Q: The target is a Tudor domain-containing protein from Rudanella, possibly just one domain of it, and the starting design is a 68-residue minibinder.

Target: MRQAITRDQLFEGAVVLYDGQERYTAIVQSVGKEQVCLLDIYGFCEERSTYSELRPCAISHYTLCRLGFRETEPLSTCYTMVLQTGRRPVSLYRKDRVWVLQIEANVVYVESLHQLQLVIWSLTGVMLKPMPAQPELEDDLINY

Starting design: SVTPRMLQRAIEIAQKLIKIYGINLKTKEGQKLAIAYFKRVFHDQLNVDDEELFEKAKEVFKKQVLGL

How does the binder sit?

A: All structures and binding outcomes here are computed predictions, not assay measurements. On the binder's first helix, Met6 rests against target Arg23, Arg9 forms a salt bridge with target Glu22, and Ile13, Lys16, Leu17 and Ile20 cover the aromatic patch of target Tyr42 and Phe44. On its second helix, Asp44 and Gln45 hydrogen-bond to target Thr25, and Asp44 also pairs with target Arg66. That helix meets the target's Tyr62 and C-terminal tail as well.

Q: Each round edits the parent sequence, the best design so far. How does M6Y compare with the start?

A: It probably underperforms. Binder Tyr6 lies against target Tyr24 instead of Arg23, and the binder docks differently, suggesting that the bulky ring fits the original arrangement poorly. Met6 stays.

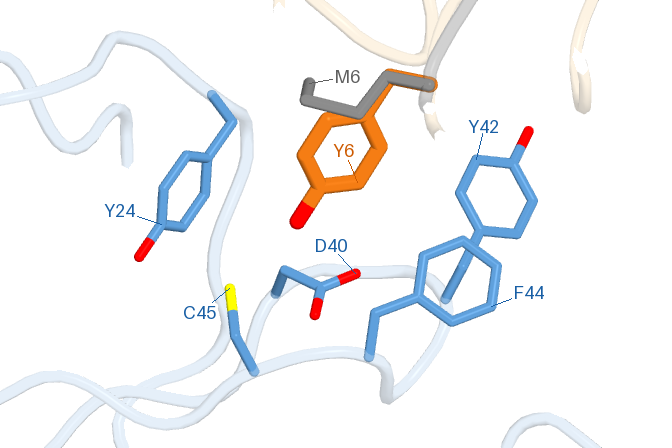
M6Y near target Tyr24, Tyr42 and Phe44, with the old binder laid onto the new pose, the old side chain gray, the new one orange and target residues blue. Here and below, any dashes link polar atoms that lie close in one sampled model; the text counts only contacts that most of the models share.

Q: Do K16L and K39Y together leave binding unchanged?

A: No, predicted binding drops sharply, and neither is kept. In the parent sequence, Lys16 touches target Phe44, and Lys39 touches target Tyr62 and Tyr144. The variant has no reliable placement, so its contacts cannot explain the loss, and either edit could be responsible.

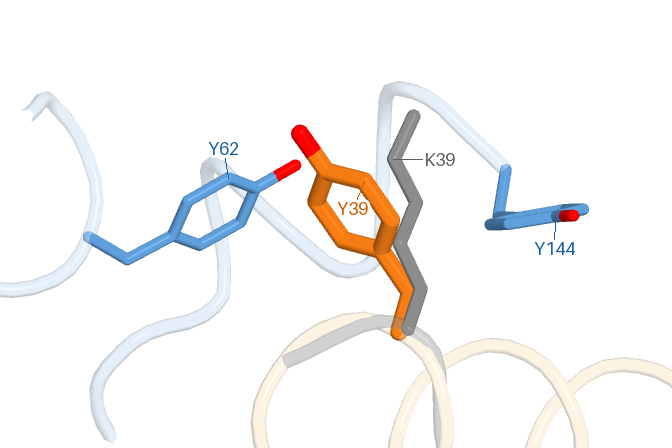
K39Y beside target Tyr62 and Tyr144, with the variant laid onto the earlier pose.

Q: Should I35M and K39M go forward into affinity maturation?

A: No; they seem to undermine predicted binding severely. Binder Ile35 and Lys39 both lean on target Tyr144 beforehand, and afterwards no convincing complex emerges. This pair also removes Lys39, which hints that the lysine matters, but that edit is not isolated.

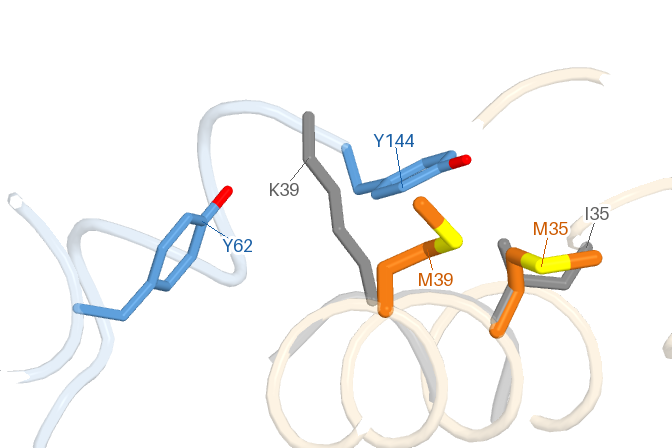
I35M and K39M beside target Tyr62 and Tyr144, laid onto the earlier pose.

Q: What would you anticipate from S1W with I13L?

A: A steep decline in predicted binding, so both are dropped. Binder Ser1 only grazes target Arg23, whereas Ile13 sits against target Tyr42 and Phe44. The variant cannot be placed with confidence. Leucine's different branching may fit those rings poorly, or the large terminal tryptophan may interfere.

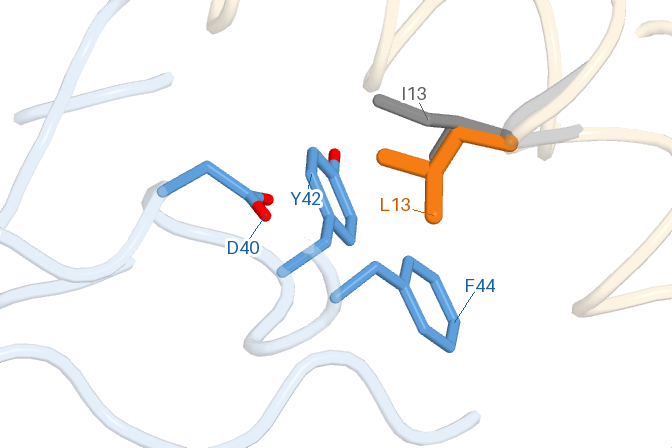
I13L near target Asp40, Tyr42 and Phe44, laid onto the earlier pose.

Q: How does R40Q compare with the parent sequence?

A: It is predicted to outperform it by a wide margin, and is carried forward. Binder Arg40 only brushes several target residues, while Gln40 settles against target Tyr62 and Ala133. A shorter, neutral side chain plausibly fits better here and avoids putting positive charge near target Arg66.

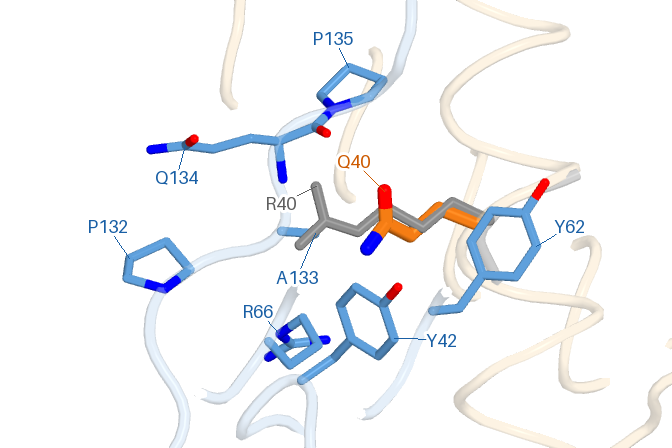
R40Q among target Tyr42, Tyr62, Arg66 and Ala133.

Q: Is binding the same after M6E and I35V?

A: No, predicted binding goes up, and both join the parent sequence. Binder Glu6 keeps methionine's contact with target Arg23 and adds a salt bridge to it. Binder Ile35 has no stable partner by this point, but Val35 meets the hydrophobic target residues Leu141 and Ile142. Binder Lys28, Gln31 and Lys58 also gain contacts with the tail. Charge pairing and tail packing may both contribute, though their shares cannot be separated.

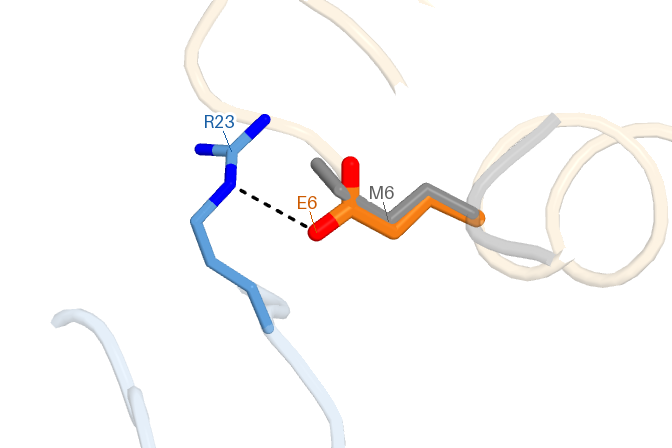
M6E beside target Arg23.

Q: Is K62M worth carrying forward?

A: It is optional; predicted binding seems unaffected. On the binder's third helix, Lys62 hydrogen-bonds to the backbone of target Asn143, whereas Met62 lies against target Ile142. Binder Leu68 also leaves target Tyr144. The exchange appears to balance out, and Lys62 stays.

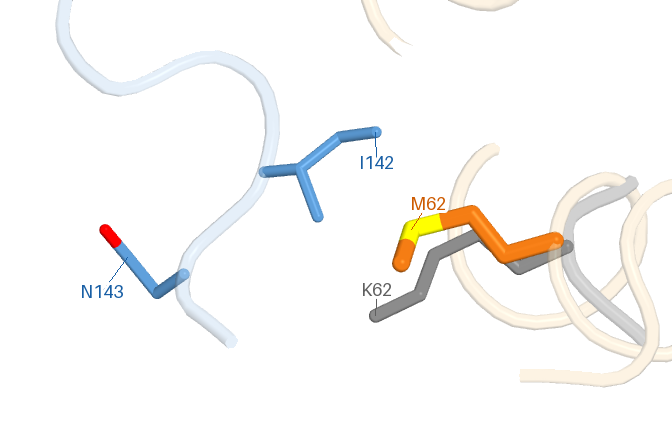
K62M beside target Ile142 and Asn143.

Q: What would you expect from I20T?

A: Essentially no change in predicted binding. Binder Ile20 touches target Phe44, and the smaller, more polar threonine gives that up, which suggests the contact is dispensable. Binder Leu33 meanwhile shifts from target Leu137 to Pro135. The edit is not kept.

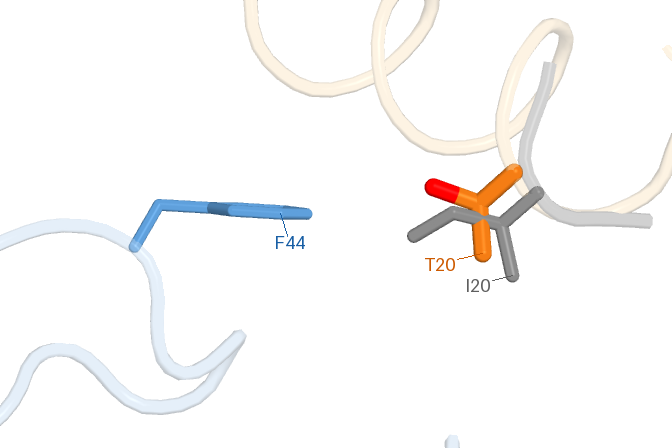
I20T beside target Phe44.

Q: How does I20M measure up to the parent sequence?

A: It probably matches it, so Ile20 remains. Methionine preserves the hydrophobic contact with target Phe44. Elsewhere, small adjustments bring no net benefit, among them binder Gln40 trading its contact with target Ala133 for a hydrogen bond to the Gln134 backbone.

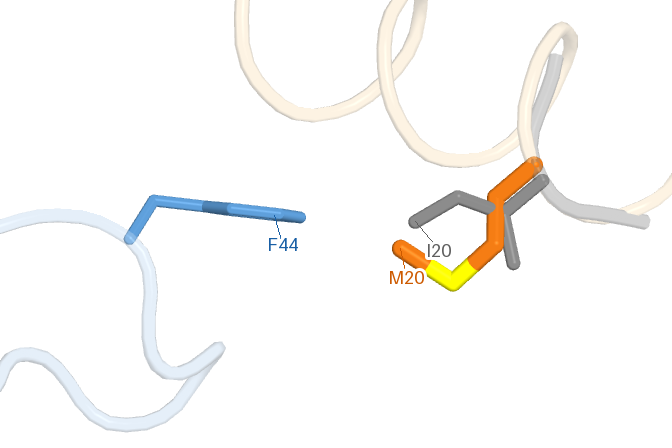
I20M beside target Phe44.

Q: Does Q40G leave binding unchanged?

A: No, modelled binding falls a long way, and Gln40 stays. The glutamine rests on target Ala133, while glycine scarcely reaches target Tyr42 and Tyr62. Binder Lys28, Gln31 and Leu68 all lose target Tyr144 too. Simply removing arginine therefore seems insufficient: glutamine probably helps seat the tail, and glycine may also loosen the helix.

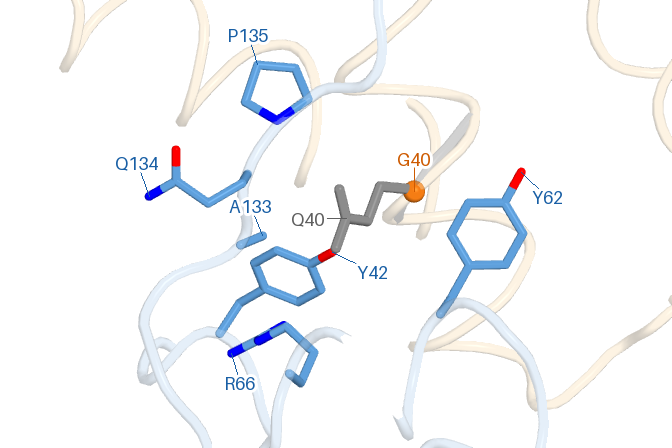
Q40G among target Tyr42, Tyr62 and Ala133.

Q: Should K32M go into affinity maturation?

A: It is optional, with no expected effect on binding. Binder Lys32 and Met32 both lie against target Ile142, so a long aliphatic chain seems to serve with or without a charge. The parent sequence is unchanged.

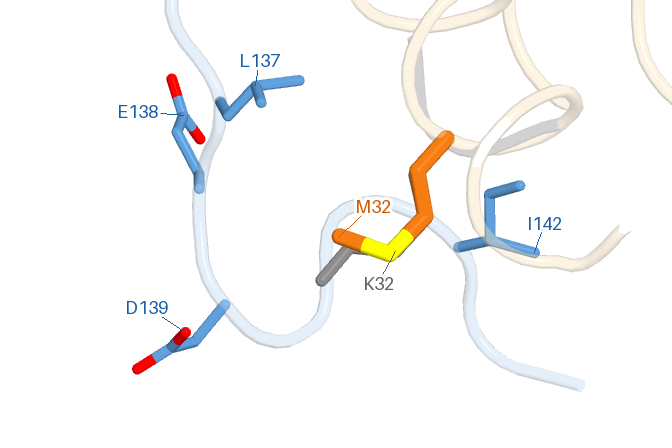
K32M near target Leu137, Glu138, Asp139 and Ile142.

Q: What outcome would you anticipate for I20F with L33A?

A: A large predicted decline, and neither is kept. Binder position 20 loses target Phe44, position 33 loses target Leu137, and binder Gln31 and Val35 lose tail contacts as well. Since I20T gives up Phe44 harmlessly, shortening Leu33 is a reasonable suspect, although the bulk of phenylalanine could do its own damage.

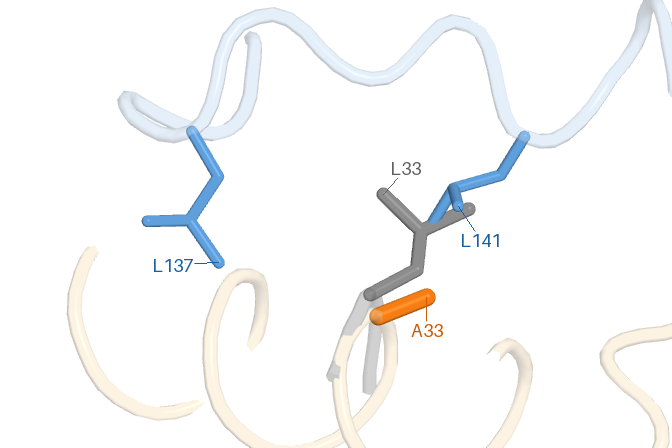
L33A near target Leu137 and Leu141.

Q: How does Q45L fare against the parent sequence?

A: It probably outperforms it, and is carried forward. Like glutamine, binder Leu45 sits against target Tyr24 and Tyr42, and the hydrogen bonds to target Thr25 survive because they use the binder's backbone. A nonpolar side chain likely suits those aromatic rings better than an amide. Binder Leu33 also moves from target Leu137 to Pro135.

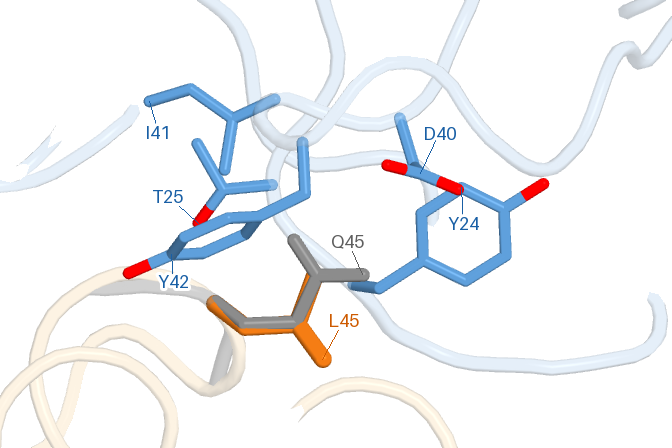
Q45L among target Tyr24, Thr25 and Tyr42.

Q: Does binding hold steady with I13T?

A: Yes, it is predicted to be about the same. Binder Thr13 retains isoleucine's contacts with target Tyr42 and Phe44, and binder Lys32 picks up target Leu141. Threonine shares isoleucine's beta branching, which leucine lacks, so shape may matter here, though I13L is not tested alone. Ile13 stays.

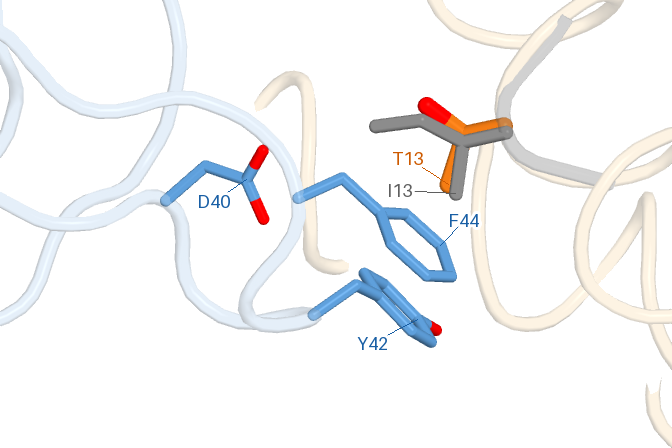
I13T near target Asp40, Tyr42 and Phe44.

Q: Should L45Y be taken forward?

A: It is optional; computed binding hardly moves. Binder Tyr45 keeps leucine's contacts and also reaches target Asp40, while binder Arg9 comes off target Tyr24. The ring seems to fit without adding anything overall, and Leu45 stays.

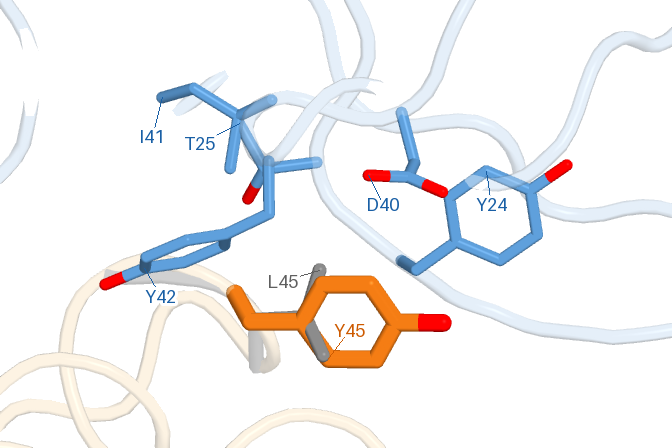
L45Y among target Tyr24, Thr25, Asp40 and Tyr42.

Q: What would you expect from L17K with K32M?

A: A decline in predicted binding, so both are set aside. Binder Lys17 still lies on target Tyr42 and Phe44, and position 32 only skims the tail before and after. K32M alone is neutral on an earlier parent sequence, so L17K is the likelier cause, perhaps because it buries a charge where leucine offers a nonpolar surface.

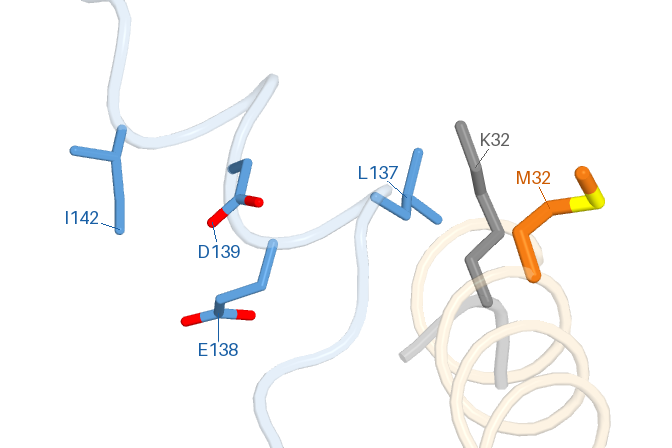
K32M beside target Leu137, Glu138, Asp139 and Ile142.

Q: How do K32Y and D44E together compare with the parent sequence?

A: They probably underperform it, and are not kept. Binder Glu44 retains aspartate's hydrogen bonds and its salt bridge with target Arg66, and adds packing against target Ile41 and Arg66. Binder Tyr32 goes from lysine's glancing contacts to resting on target Tyr144, which binder Lys28 and Gln31 lose. The tyrosine may displace them, or the longer acid may shift the binder; either could outweigh new contacts near the binder's N-terminus.

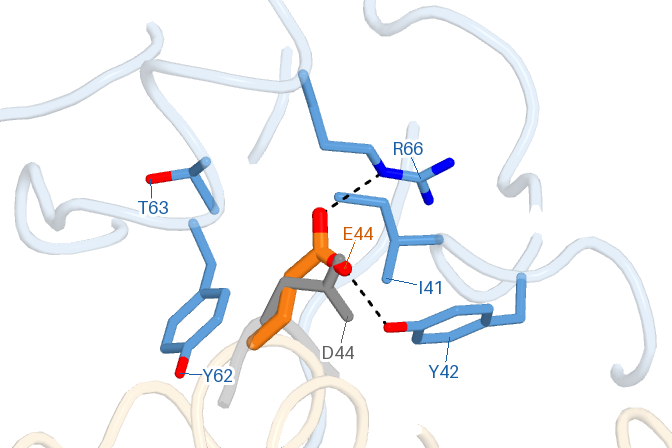
D44E among target Ile41, Tyr42, Tyr62 and Arg66.

Q: Do K32I and H43M leave binding unchanged?

A: Yes, essentially, according to the prediction. Binder Ile32 settles on target Ile142, which lysine only brushes, and Met43 takes over histidine's contact with target Tyr62. Binder Asp49 and Glu51 gain contacts with target Ser60 and Tyr62, respectively, without evident benefit. The parent sequence stands.

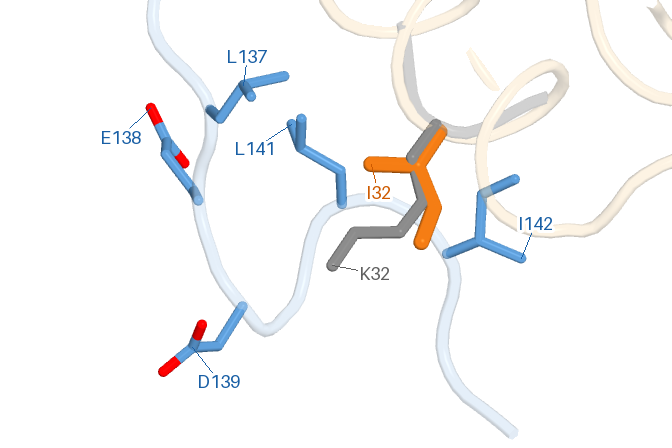
K32I near target Leu137, Leu141 and Ile142.

Q: Does L45F belong in affinity maturation?

A: It is optional; predicted binding seems unaffected, and Leu45 stays. Like tyrosine, binder Phe45 keeps leucine's contacts and adds target Asp40, while binder Arg9 loses target Tyr24. Binder Lys32 also engages target Leu137 and Glu138. Leucine apparently supplies enough hydrophobic surface already.

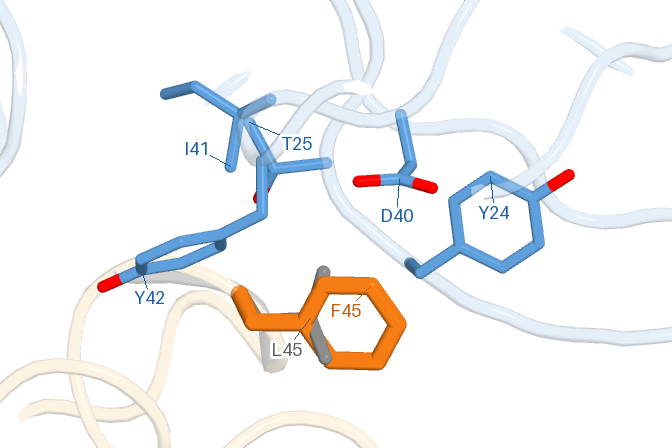
L45F among target Tyr24, Thr25, Asp40 and Tyr42.

Q: Which design comes out best overall?

A: The one carrying M6E, I35V, R40Q and Q45L. It is predicted to bind far better than the start, with a confidently modelled interface.

Final design: SVTPRELQRAIEIAQKLIKIYGINLKTKEGQKLAVAYFKQVFHDLLNVDDEELFEKAKEVFKKQVLGL

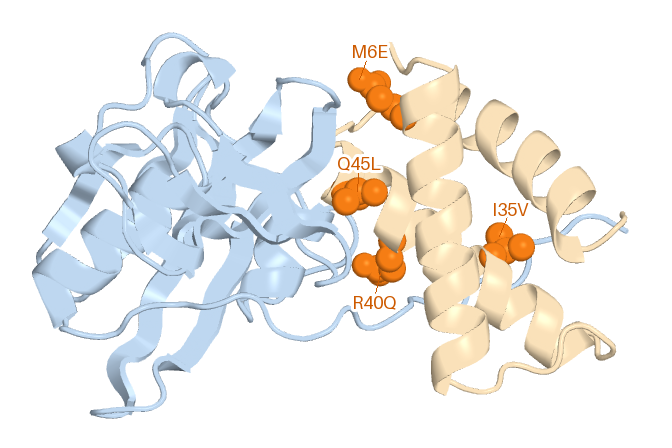
The whole final complex, with the target pale blue, the binder pale orange and the side chains that differ from the start as orange spheres.

Q: What does this target want from a binder?

A: The predictions favor mostly nonpolar cover for target Tyr24, Tyr42 and Phe44: isoleucine or threonine at binder position 13, leucine at 17, and leucine or an aromatic residue at 45. Around that patch, they favor complementary charges, with binder Glu6 facing target Arg23, Arg5 and Arg9 facing target Glu22, and Asp44 facing target Arg66. Glutamine at binder position 40 gives the clearest single gain, while binder Lys28, Gln31, Leu33 and Val35 hold the target's tail. Binder positions 20, 32 and 62 tolerate some variation.

They disfavor arginine or glycine at binder position 40, tyrosine at 6 and probably lysine at 17. Replacing binder Lys39, shortening Leu33, lengthening Asp44 or putting leucine at 13 also looks risky, though that evidence comes only from paired edits.